# Mutating a nanobody against a Nocardia EthD domain-containing protein

The target was an EthD domain-containing protein from Nocardia: MHLIVFSSPRAGMDEEYNTWYTEVHIPDMLEIPGVKSCTRLRAQPVGGQPPEFAYQADYDIDGDAGAVLKEIKDRSTDGRIRLSPSIDPAAMKVTVWESL

The starting nanobody, numbered sequentially along its chain, was: QVQLVESGGGLVQAGGSLRLSCAASGFDNLNDRIAWFRRAPGKEREFVAYITPWLTYTEYTDSVKGRFTISRDHAKNTVSLQMNSLRPEDTAVYYCAKNEHLTSDDNPYWGQGTRVTVSA

Structure prediction before any mutation:
């Protein structure tokens, strides 16, 4: 299973966002049972249109994606997932995928 | 189809508390963000607070920080706004909205809202 998160930070905050994501956020996410790894990607414009989202995080999930999503909600509520002011919550999209 | 119904408004003395509720149906629980806005008499709607669905991220307008708390109740599929230490300037009609721009007044689905009146 893959949890794929598309996102863009608040304008001008890419450096803070990427530092927080790599050094704080991914480690916190990896503590969730079933979250195996995360690969981060930066969008590349093709044909001159700006991408809808600047970044993608691909979490490899072992087991139930619903259980992982519940842990994310609980841990972000109680502070075990530490959040950044660079997050733009209007510029996020979460999708769930199964391997073929 | 998304439906949003606000409730919990009323008349309260300054320093008091109210809890507003937003009942939502037809929501995408992974991606739909819920916000509270308010419109005071003779003013434009202003952002109050929002909450995200999968990563619990909250934000508040400066004038309500420390007094208002937004939360989700997954069992009831509701979003609540707990309003403490109310002031006369909090008097407004309060609206909940699904909003792509969480601090913007461009939501196409404004309902009737719920009225909050704070007396001195």
């Amino acid at each position: 299973m893959h949890l794929i998160v598309f996102s863009s930070p608040r304008a001008g905050m890419d450096e803070e966002y990427n530092t927080w994501y790599t050094e704080v956020h991914i480690p916190d996410m990896l503590e969730i049972p079933g979250v195996k790894s995360c690969t981060r990607l930066r969008a590349q414009p093709v044909g001159g249109q700006p991408p809808e989202f600047a970044y993608q995080a691909d979490y490899d999930i072992d087991g139930d994606a619903g259980a992982v999503l519940k842990e994310i909600k609980d841990r972000s509520t109680d502070g075990r997932i530490r959040l950044s002011p660079s997050i733009d919550p209007a510029a996020m999209k979460v999708t769930v995928w199964e391997s073929l | 189809q998304v439906q949003l119904v606000e409730s919990g408004g009323g008349l309260v003395q300054a320093g008091g508390s109210l809890r507003l509720s937003c009942a939502a149906s037809g929501f995408d629980n992974l991606n739909d963000r819920i916000a509270w806005f308010r419109r005071a008499p003779g003013k434009e709607r202003e952002f109050v607070a929002y909450i995200t669905p999968w990563l619990t991220y909250t934000e508040y307008t400066d004038s309500v920080k420390g007094r208002f708390t937004i939360s989700r109740d997954h069992a009831k599929n509701t979003v609540s706004l707990q309003m403490n230490s109310l002031r006369p300037e909090d008097t407004a009609v309060y609206y909940c909205a699904k909003n792509e721009h969480l601090t913007s007044d461009d939501n196409p689905y404004w309902g009737q809202g719920t009225r909050v009146t704070v007396s001195a």

Every structure and binding outcome described here was computed rather than measured.

1. The first step was L30Y, in CDR1 of the binder, where the leucine had rested against target L69. The L30Y variant was predicted to bind far worse than the starting design, and it was dropped. It could not be placed reliably on the target, so its contacts were unknown, but an aromatic ring may have been too bulky for the space that leucine occupied.

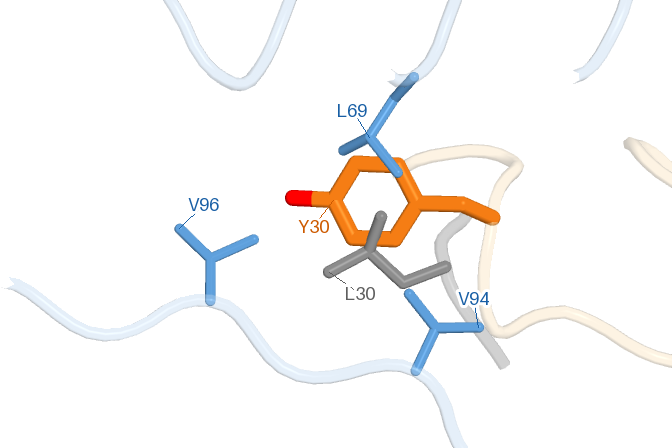
L30Y is shown with the old side chain in gray, the new one in orange, and target L69, V94 and V96 in blue. Dashes in these pictures mark polar contacts in a single prediction; only those that persist from model to model count as bonds in the text.

2. N31S+W54L changed two loops. In CDR1, N31 had touched target K93 and V94 and hydrogen-bonded to the V94 backbone. In CDR2, W54 had lain against target V5, L69, I72 and V94, with a main-chain hydrogen bond to K73. Predicted binding trailed far behind that of the starting design. No dependable structure emerged, and the loss could not be assigned to either mutation alone.

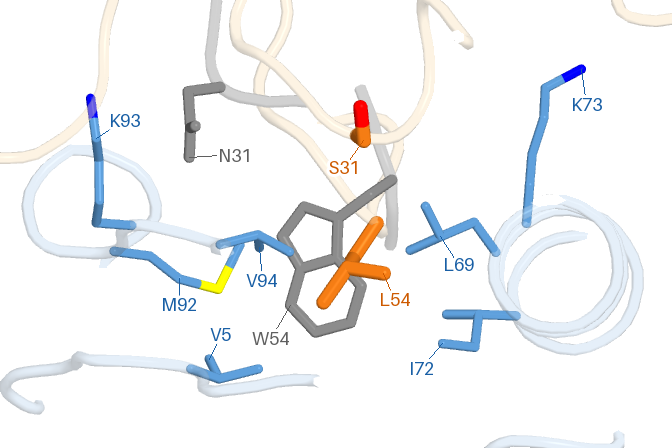
N31S+W54L is shown with target V5, L69, I72, K73, K93 and V94.

3. T56L+L102M replaced a CDR2 threonine that had hydrogen-bonded to target S76, T77 and the K73 backbone, and a CDR3 leucine that had touched target P89 and A90. The pair was expected to weaken the complex and was set aside. The binding geometry was unresolved. Leucine has no hydroxyl, which may have mattered while this loop was held by hydrogen bonds, although neither mutation was isolated here.

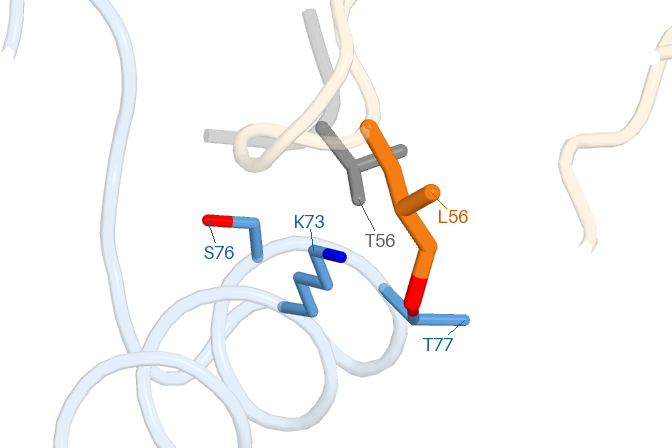
T56L is shown with target K73, S76 and T77.

4. L55T altered a CDR2 leucine that had nestled against target I72 and L83. The variant was predicted to bind worse than the starting design. Its position on the target was uncertain, but a shorter, more polar side chain would plausibly cover these hydrophobic residues less well.

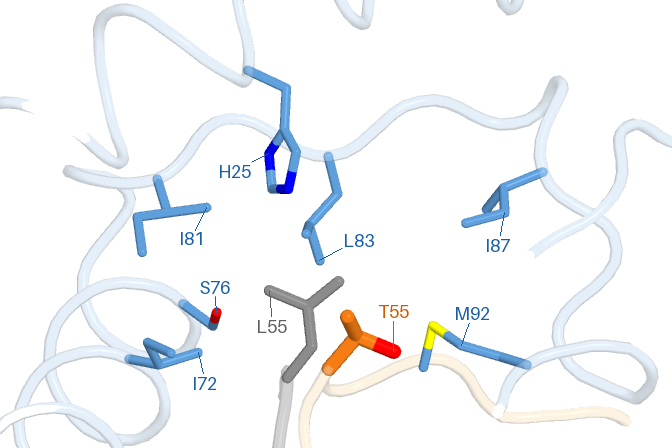
L55T is shown among target H25, I72, I81, L83 and M92.

5. R33W+W54D removed a CDR1 arginine that had touched target P89 and A90 and hydrogen-bonded to the P89 backbone, along with the tryptophan facing target V5, L69, I72 and V94. Computed binding fell far below that of the starting design. No trustworthy arrangement was found. Burying a charged aspartate among hydrophobic residues was a likely penalty, though R33W could also have contributed.

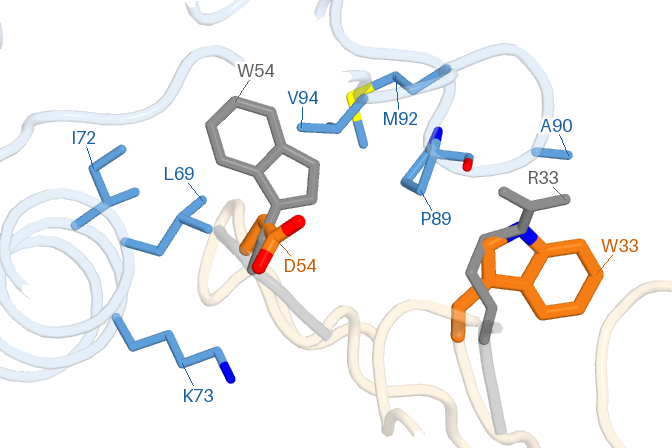
The R33W+W54D variant is laid onto the earlier design's pose, with target L69, I72, P89, A90 and V94.

6. L30W+Y50W enlarged two binder residues: L30, which had met target L69, and Y50 in CDR2, which had met target P89. These mutations were predicted to weaken the complex. The new contacts could not be established. Crowding at position 30 would agree with step 1, but the effect of Y50W was not separable.

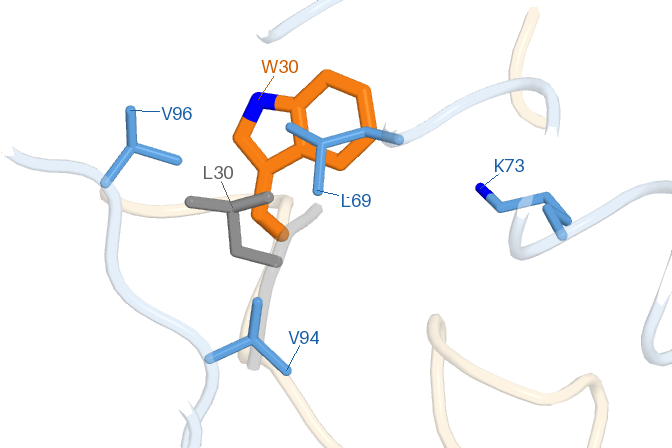
L30W is shown with target L69, K73, V94 and V96.

7. N31L changed only the asparagine that had lain beside target K93 and bonded to the backbone of V94. The variant was expected to bind far worse than the starting design. Although it gave no reliable structure, the chemistry suggested a reason: leucine is close to asparagine in size, but its side chain cannot hydrogen-bond to the backbone of a target strand.

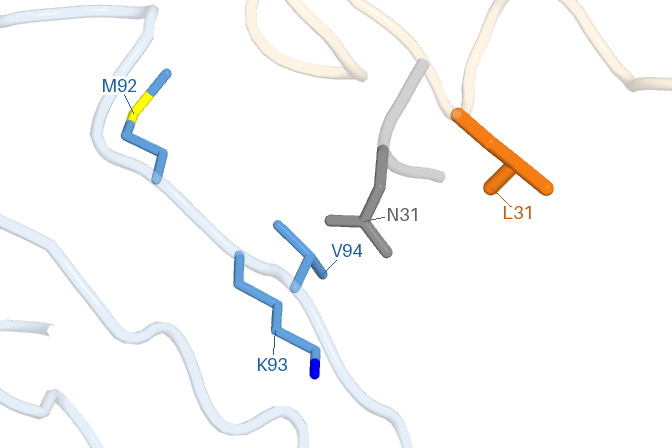
The N31L variant is laid onto the earlier design's pose, with target M92, K93 and V94.

8. L102F put an aromatic ring in CDR3, where leucine had contacted target P89 and A90. Modelled binding lagged behind that of the starting design. The complex was poorly defined, so it could only be inferred that the rigid ring fitted badly against this target loop.

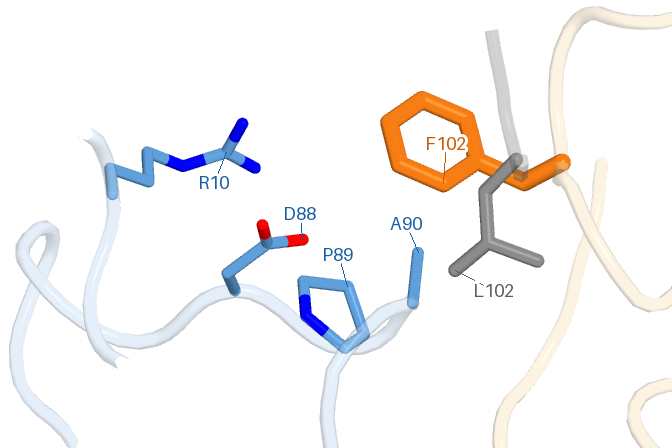
L102F is shown with target R10, D88, P89 and A90.

9. T52V exchanged a hydroxyl for a methyl group at a CDR2 position that had only grazed target P89. The mutation was expected to weaken the complex, and the starting design remained the best design so far. The variant could not be positioned with confidence, and so faint an original contact did not explain the loss.

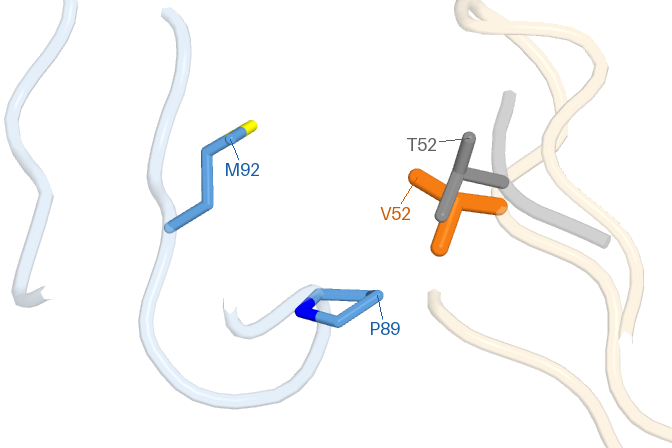
T52V is shown with target P89 and M92.

10. P53V+L102M replaced a CDR2 proline that had made no lasting contact with the target, and the leucine beside target P89 and A90. The variant was predicted to bind better, and it became the best design so far. Neither new residue touched the target consistently. Nearby, binder W54 gained target M92 and lost L69, while W54 and T56 both lost their hydrogen bonds to the target K73 backbone. Removing proline may have let CDR2 settle differently, but neither mutation could be credited alone.

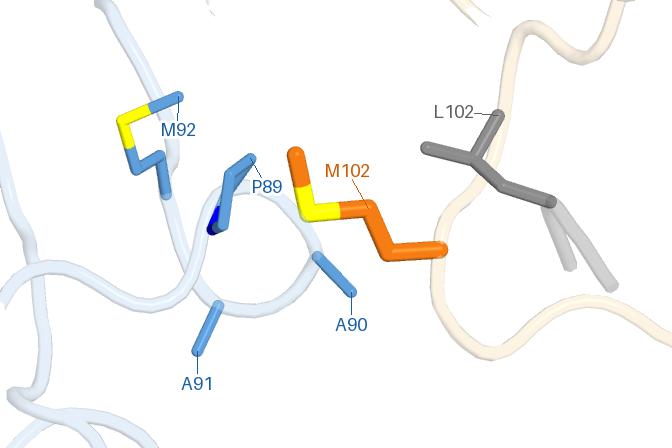
L102M is shown with target P89, A90, A91 and M92, with the old binder laid onto the new pose.

11. W54V shrank the tryptophan that now spanned target L3, V5, I72, M92 and V94. Predicted binding resembled that of the best design so far, and W54 was retained. Valine touched target L69, I72 and V94. Binder T56 regained hydrogen bonds to target S76 and T77, while binder N31 lost its packing against V94. A smaller hydrophobic residue apparently sufficed, perhaps because the neighboring bonds compensated.

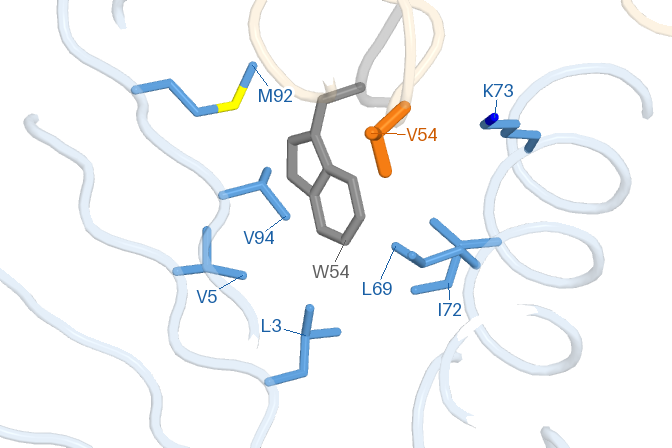
W54V is shown among target L3, V5, L69, I72, M92 and V94.

12. T56L was tried alone, at a threonine that in the best design so far only brushed target S76, T77 and L83. It was expected to strengthen the complex and was carried forward. Leucine settled against target S76, although binder L30 lost contact with target L69. With the threonine's hydrogen bonds already gone, a larger nonpolar side chain probably added packing at little cost. This variant differed from that of step 3 only by P53V, so position 53 evidently mattered in this combination.

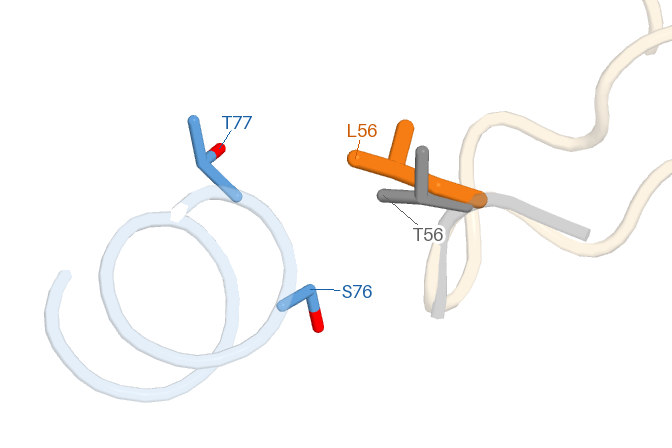
T56L is shown with target S76 and T77.

13. Y57M replaced a CDR2 tyrosine that had covered target L83, I87, P89 and M92. The variant was predicted to bind about as well as the best design so far and was not adopted. Methionine kept only P89 and M92. Binder L30, L55 and L56 gained target L69, L83 and T77, respectively, while binder T52 lost M92. These gains and losses may have balanced.

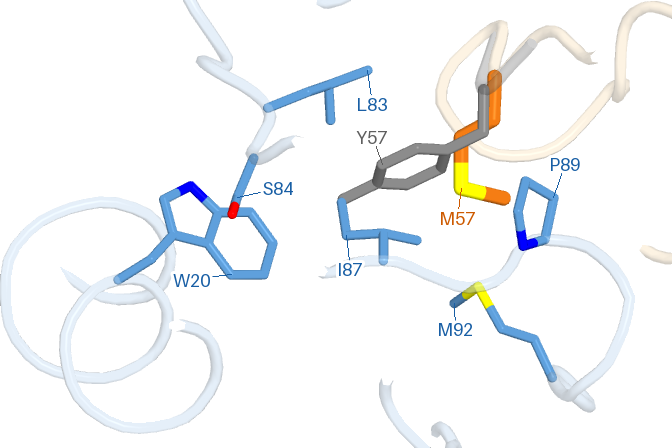
Y57M is shown with target L83, I87, P89 and M92.

14. L55T+T103L changed the leucine then resting on target I81 and a CDR3 threonine with no persistent contact. Computed binding trailed far behind that of the best design so far, and both mutations were discarded. T55 touched target M92, L103 found no steady partner, and the nanobody shifted. Binder L30 and V53 met target K73, while Y50 and T52 lost their hold on target P89, A90 and M92. Step 4 made L55T the likelier cause, without clearing T103L.

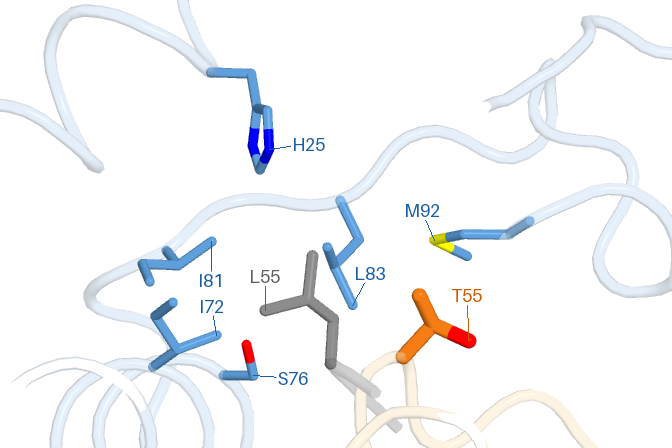
L55T is shown with target H25, I72, S76, I81, L83 and M92.

15. Y57V+H101D replaced the tyrosine over target L83, I87, P89 and M92, together with a CDR3 histidine that had no regular target contact. The pair was predicted to strengthen the complex, and both were kept. V57 touched target I87 and P89, while D101 made no stable contact. Binder L55 gained target H25 and L83, and L56 gained target T77. The smaller valine may have let its neighbors approach more closely, though an indirect effect of H101D remained possible.

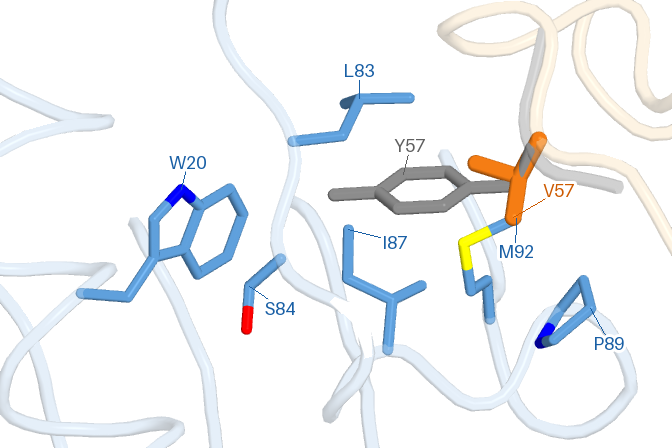
Y57V is shown with target W20, L83, I87, P89 and M92.

16. N107Y altered a CDR3 asparagine that had not steadily engaged the target. The variant was expected to bind better and became the best design so far. The tyrosine had no consistent partner either, but binder M102 now reached target M92, and T103 reached target F53. Binder Y50 lost a hydrogen bond to the target A90 backbone, and T52 lost target M92. The benefit seemed indirect, perhaps arising from a repositioned CDR3.

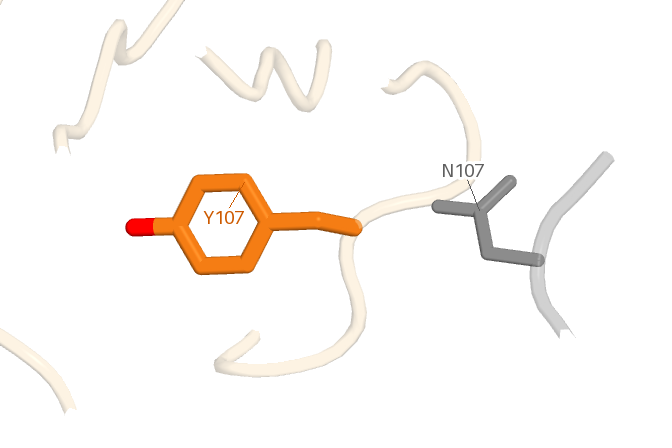
N107Y is shown with the old binder laid onto the new pose and no target residue near enough to draw.

17. Y50F removed the hydroxyl from a tyrosine that had leaned on target P89. Modelled binding was similar to that of the best design so far, and Y50 stayed. Phenylalanine kept the same contact, suggesting that the ring, a common partner for proline, was the useful part at this stage.

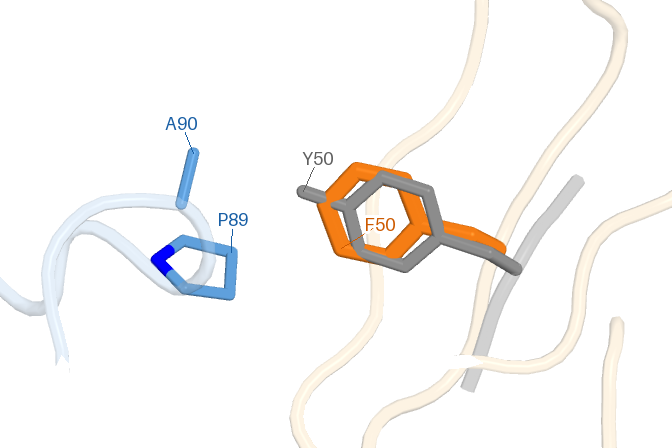
Y50F is shown with target P89 and A90.

The best design overall came from step 16. It carried P53V+T56L+Y57V+H101D+L102M+N107Y and was predicted, with a well-defined interface, to bind far better than the starting design.

Its sequence was: QVQLVESGGGLVQAGGSLRLSCAASGFDNLNDRIAWFRRAPGKEREFVAYITVWLLVTEYTDSVKGRFTISRDHAKNTVSLQMNSLRPEDTAVYYCAKNEDMTSDDYPYWGQGTRVTVSA

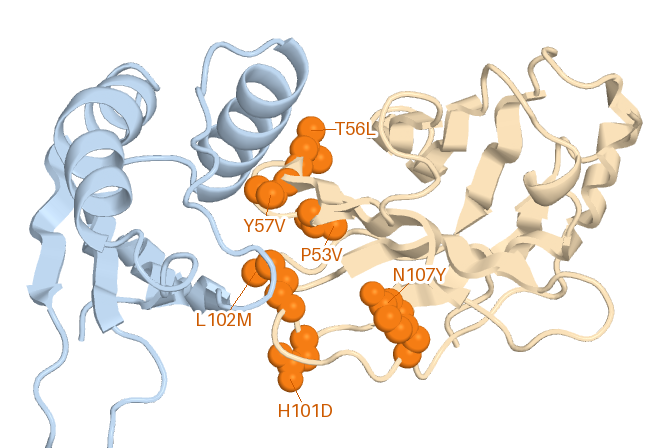
The whole final complex is shown with the target in pale blue, the binder in pale orange, and side chains that differ from the start as orange spheres.

The predictions favored a largely hydrophobic CDR2. Binder W54 covered target L3, V5, I72, M92 and V94, although valine served about equally. L55 met target H25, I81 and L83, L56 lay along the target helix at S76 and T77, and V57 touched target I87 and P89. Either tyrosine or phenylalanine suited position 50 against P89. With L56 and M102 present, valine was preferred to proline at position 53.

Around this core, binder N31 hydrogen-bonded to the target V94 backbone, and L30 touched target L69 and V94. Binder E59 formed a salt bridge with target R10, and framework H74 hydrogen-bonded to target D74, though neither was varied. In CDR3, the predictions favored tyrosine at 107, which accompanied contacts from M102 and T103 to target M92 and F53.

The single mutations to avoid, by prediction, were tyrosine at binder position 30, leucine at 31, valine at 52, threonine at 55 and phenylalanine at 102. A charge at 54 was also suspect, though tried only in a pair. Overall, the predictions favored nonpolar side chains sized to fit the target's hydrophobic surface, with the hydrogen bond from N31 preserved.